Q: The target is the ribosomal protein S18 acetylase RimI from Lachnospiraceae.

Target sequence: MKSSISGFWKWPIVYQEVDLSKIMVRCAYHSDWDGAMKLAWKTFIKFDAPDYSQEGIQNFHNFVNDDMLRKMFIAGHYQLFVAVDREKYVGMLTLREKKHISLLFVDENYHGNGVGSALIKYVSKYVSEEEGLDRITVNSAPYAREFYHKRGFKDLGPETVADGIRYTPMELRLRDMLQTKS

Starting minibinder: MTEREKFYKESKALYQKSQKAAREAASSGLMSEGDLMSEEEFEELFEYMWENRDDIEKKLSEMDEGAKRRRLQ

All structures and changes in binding here come from computation, not measurement.

Binder M37 rests against target K71, I74 and A75, and binder K68 against target F105. What does M37F/K68R do?

A: Predicted binding is far weaker, and the binder cannot be placed reliably. A rigid ring may fit poorly where methionine could bend, but either loop substitution could be responsible. The starting design remains the template.

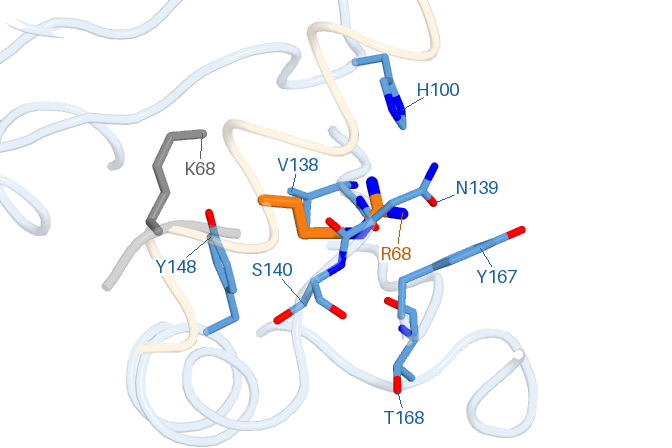
K68R overlaid on the earlier pose near target H100, N139 and Y148, with the old side chain gray, the new one orange and target residues blue. These views use one predicted model apiece and draw its polar contacts as dashes; the text goes by what most predictions agree on, which may be fewer bonds.

Q: In the binder's first helix, Y15 shares a backbone hydrogen bond with target A75. How does Y15M fare?

A: The calculation strongly disfavors it and finds no dependable pose. Methionine offers the same backbone, so the tyrosine ring may help position the helix.

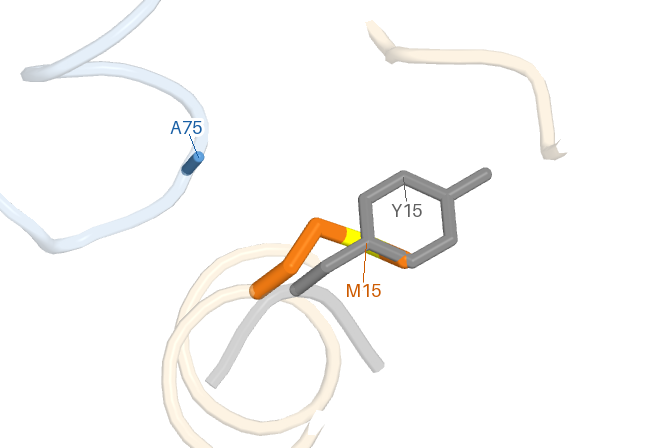
Y15M beside target A75.

Q: In the second helix, E57 forms a salt bridge with target R96 and lies near target E97. What about E57Q?

A: It is expected to help, and it joins the template. Glutamine only grazes both residues. Removing the repulsion from E97 probably outweighs losing the salt bridge.

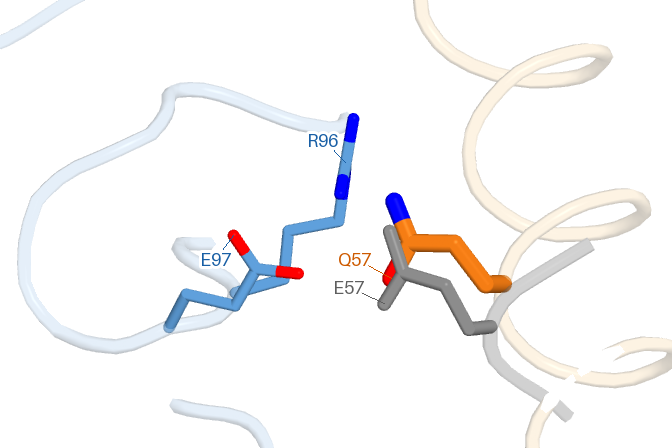
E57Q beside target R96 and E97.

Q: L60 nestles against target F63, Y78 and R96, while R69 in the binder's tail has no lasting partner. What comes of L60A/R69L?

A: Predicted binding is about the same, so the template stays. Alanine scarcely reaches F63 and R96, leucine meets target Y143 and F147, and binder E65 loses its backbone bond to target S102. Gains and losses may cancel.

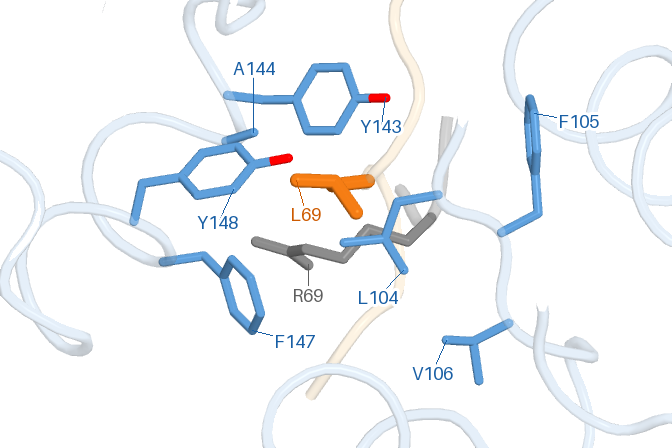
R69L among target F105, Y143, F147 and Y148.

Q: Binder K59 touches target F63 and pairs with D66, and binder R70 leans on target Y143. And K59Y/R70Y?

A: This variant is favored and becomes the template. Y59 lies against target F63, D66 and M68 and hydrogen-bonds to D66, while Y70 just brushes target Y52 and I165. The pose shifts, and binder L60 leaves target Y78. Tyrosine plausibly suits the partly greasy, partly acidic patch facing position 59, though neither substitution is tested alone.

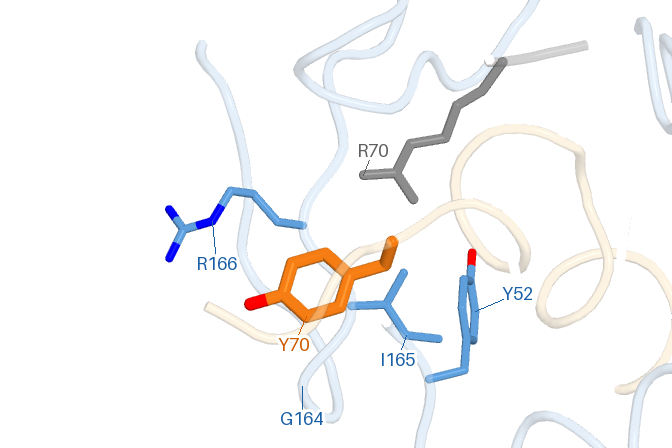
R70Y near target Y52, I165 and R166, with the old binder overlaid on the new pose.

Q: A67 lightly touches target Y52, and R69 now rests on target Y143. Does A67G/R69K matter?

A: The calculation sees little difference, and neither is kept. Glycine skims target Y52 and F60, and lysine moves to target I165. Binder E65 and Y70 gain backbone hydrogen bonds to target Y52 and S53 respectively, so the tail may have several comparable arrangements.

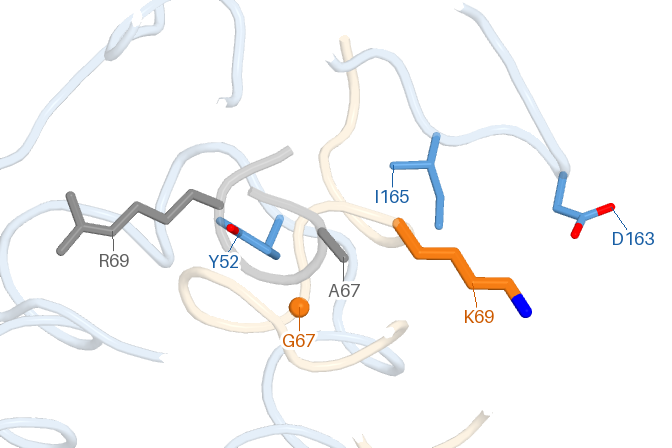
A67G/R69K near target Y52, D163 and I165, with the old binder overlaid on the new pose.

Q: I56, in the second helix, sits against target M72. What happens with I56S?

A: It is expected to hurt badly. Serine holds no persistent contact and the binder shifts, its F7 leaving target H77 as its Y15 settles on target A75. Nonpolar bulk here probably keeps the helices seated.

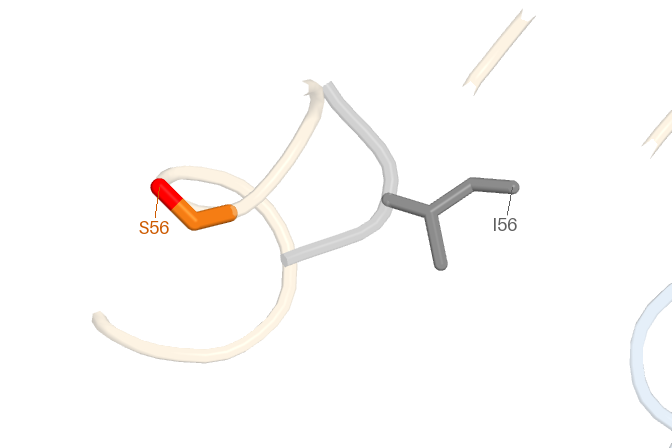
I56S with the old binder overlaid on the new pose and no target residue close enough to draw.

Q: Q19, in the first helix, hydrogen-bonds to the backbone of target I74. How about Q19Y?

A: Predicted binding drops sharply, with no trustworthy pose. The bulky, rigid ring may not fit so close to the target.

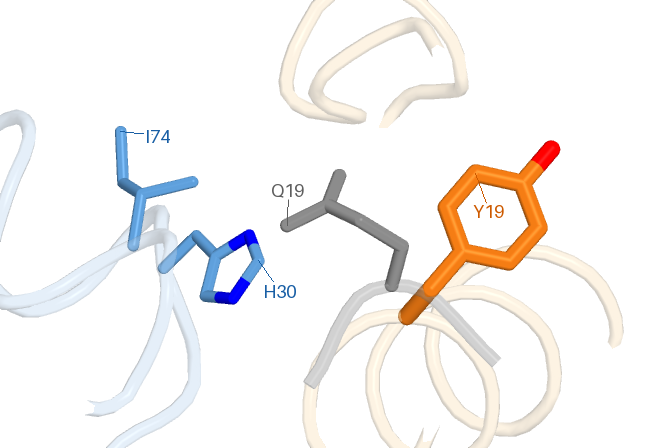
Q19Y beside target H30 and I74.

Q: A turn further along, A22 just reaches target H30. What does A22L bring?

A: The calculation heavily disfavors it. Leucine grazes target I74, and the pose moves. Binder S18 and D35 lose their hydrogen bonds to H30, and D35 its salt bridge to target R70, although binder K17 gains a bond to the backbone of target E130. The larger side chain seems to wedge this region apart.

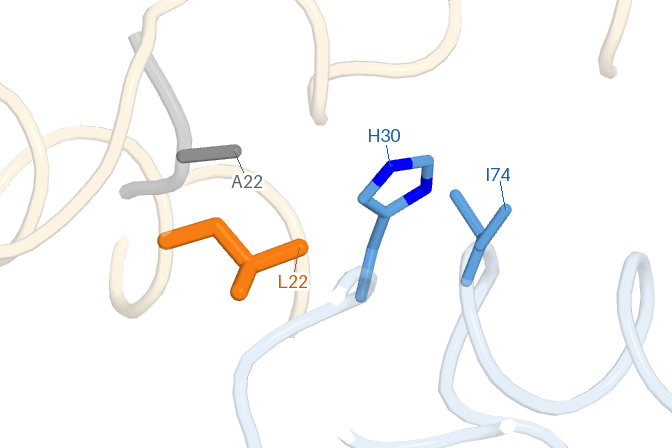
A22L beside target H30 and I74.

Q: Consider Q19M/D35F/E65G/R69K. Q19 bonds to target I74, and loop residue D35 to target H30 and R70. In the tail, E65 bonds to target S102 and Y148, and R69 touches target Y143.

A: Predicted binding is stronger, and all four enter the template. M19 lies against I74, suggesting that a flexible chain fits there even without a hydrogen bond. F35 keeps the backbone bond to H30 and trades the salt bridge for packing on target H30 and S31. G65 keeps the backbone bond to S102, and K69 meets target I165. Binder G66 and Y70 add backbone bonds to target Y52 and S53. Glycine may let the tail settle, but no single substitution can claim the gain.

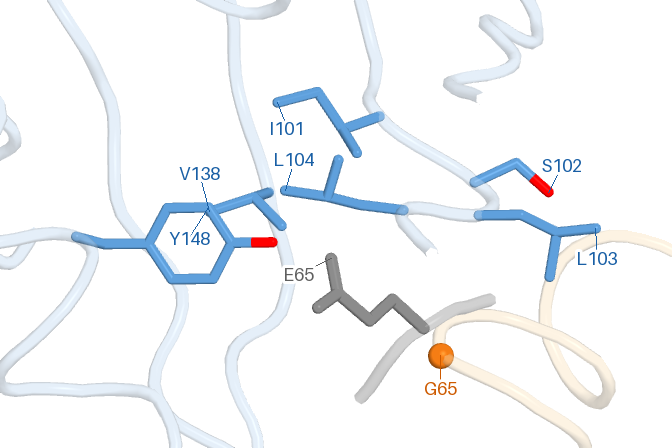
E65G near target S102, L103 and Y148.

Q: What of I56Q/Y59K/K69Y/L72E? I56 contacts target M72, Y59 target F63 and D66, K69 target I165, and L72 target D51, Y52 and S53.

A: Together they are expected to hurt greatly. Q56 still touches M72, K59 pairs with D66 but leaves F63, and Y69 reaches target D48, Y52 and Y143. The pose changes, E72 ends up at target H111 and G112, and binder G66 and Y70 lose their backbone bonds. Repulsion between glutamate and D51 could displace the tail, though the other substitutions may contribute.

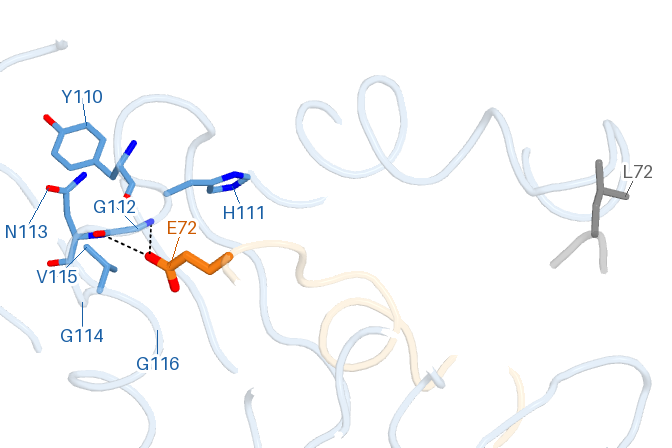
L72E near target H111 and G112, with the old binder overlaid on the new pose.

Q: And L14I/Y48M/K69E/R71K? L14 touches target G76 and H77, Y48 target M68, and K69 target I165. R71 lies along target D51, Y52 and Y143, forming a salt bridge with D51.

A: Predicted binding is weaker. The first three keep their partners, but K71 loses the salt bridge and Y143. Despite new contacts elsewhere, binder F7 and S11 lose interactions with H77, and Y15 its bond to target A75. Looser anchoring of both the first helix and the tail may explain it.

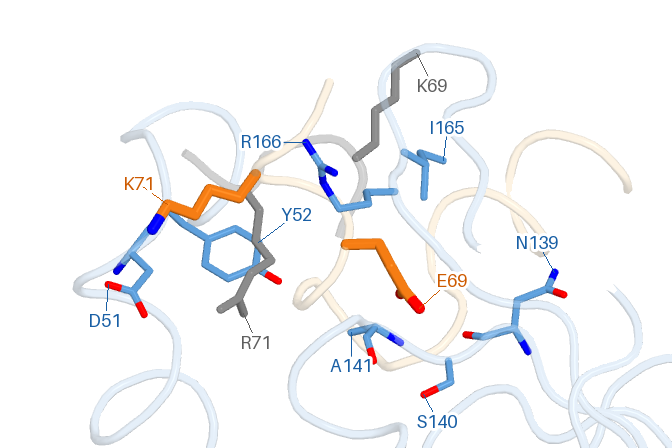
K69E/R71K near target D51, Y52 and I165.

Q: Take L14I/M49T/K68Y/Y70W. L14 and M49 both touch target H77, along with G76 and M72 respectively. K68 contacts target N139 and I165, and Y70 target S53, E55, G56 and N59.

A: This set is strongly disfavored by the calculation. No reliable pose emerges, so contacts cannot identify the cause. Threonine may leave a gap, or the larger rings may crowd the tail.

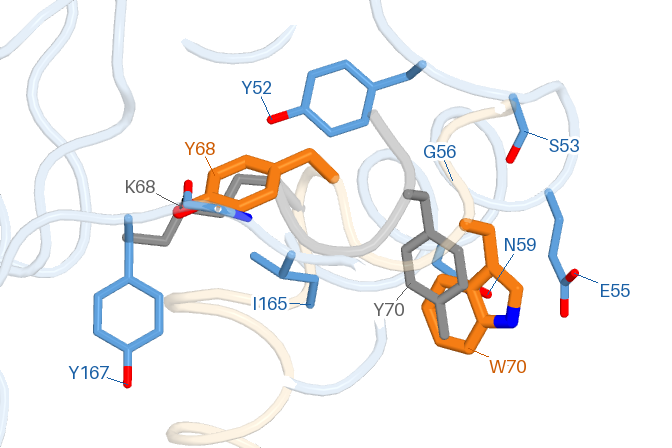
K68Y/Y70W near target Y52, N59 and I165.

Q: What about S27A/M31I/Y70F/R71K? S27 has no regular partner, M31 touches target H30, Y70 hydrogen-bonds to target N59 and S53, and R71 pairs with target D51.

A: Predicted binding hardly moves, and the template stands. A27 stays free, and I31 turns to target Y29 and S31. F70 retains packing on target G56 and N59, K71 touches only target Y52, and binder D64 gains a bond to target N139. The D51 salt bridge appears dispensable in this setting.

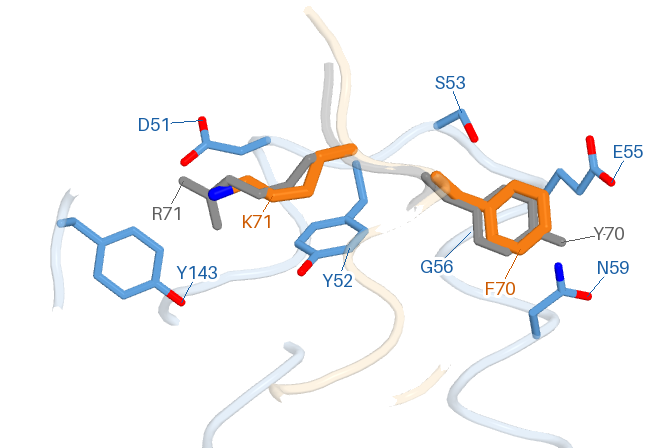
Y70F/R71K near target D51, Y52 and N59.

Q: How does Y70F fare alone, removing the hydroxyl beside target N59?

A: It is computed to be roughly neutral, so tyrosine stays. Phenylalanine preserves the backbone bond to target S53 and the packing on E55, G56 and N59, suggesting that the hydrogen bond to N59 adds little.

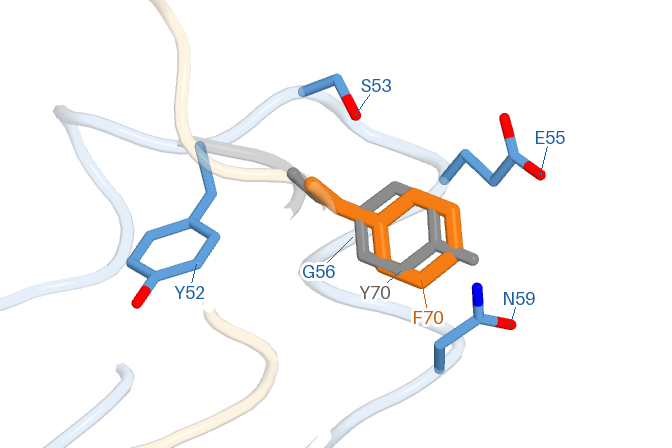
Y70F beside target S53, E55, G56 and N59.

Q: Which design comes out best?

A: The one carrying Q19M/D35F/E57Q/K59Y/E65G/R69K/R70Y. Its predicted binding is far stronger than the starting design's, and its interface is modelled with confidence.

Final sequence: MTEREKFYKESKALYQKSMKAAREAASSGLMSEGFLMSEEEFEELFEYMWENRDDIQKYLSEMDGGAKKYRLQ

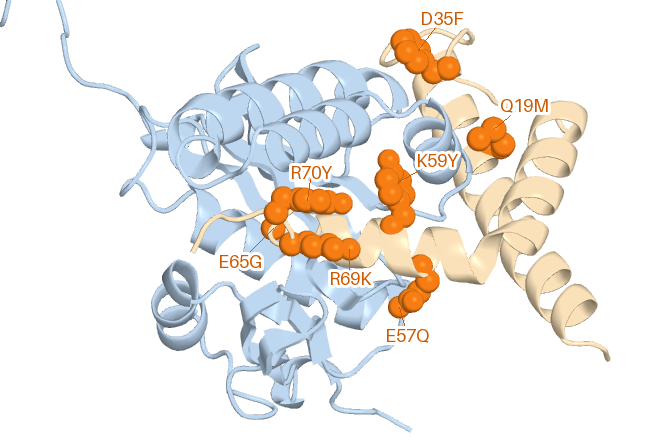
The final complex, with the target pale blue, the binder pale orange and side chains that differ from the start as orange spheres.

Q: What does this target want from a binder?

A: The predictions favor mostly nonpolar cover over target M68 to H77, supplied by binder F7, L14, M19, M37, L45, Y48, M49 and I56. Nearby, they prefer tyrosine at 15, a small residue at 22 and intact hydrogen bonds to target H30. Neutral glutamine at 57 suits target R96 and E97, and the best design sets Y59 against target F63 and D66. Its tail uses backbone hydrogen bonds to target S102, Y52, S53 and D51, with either tyrosine or phenylalanine serving at 70.

The calculations argue against methionine at binder position 15, tyrosine at 19, leucine at 22 and serine at 56. Threonine at 49 and glutamate at 72 are also suspect, though they appear only alongside other substitutions.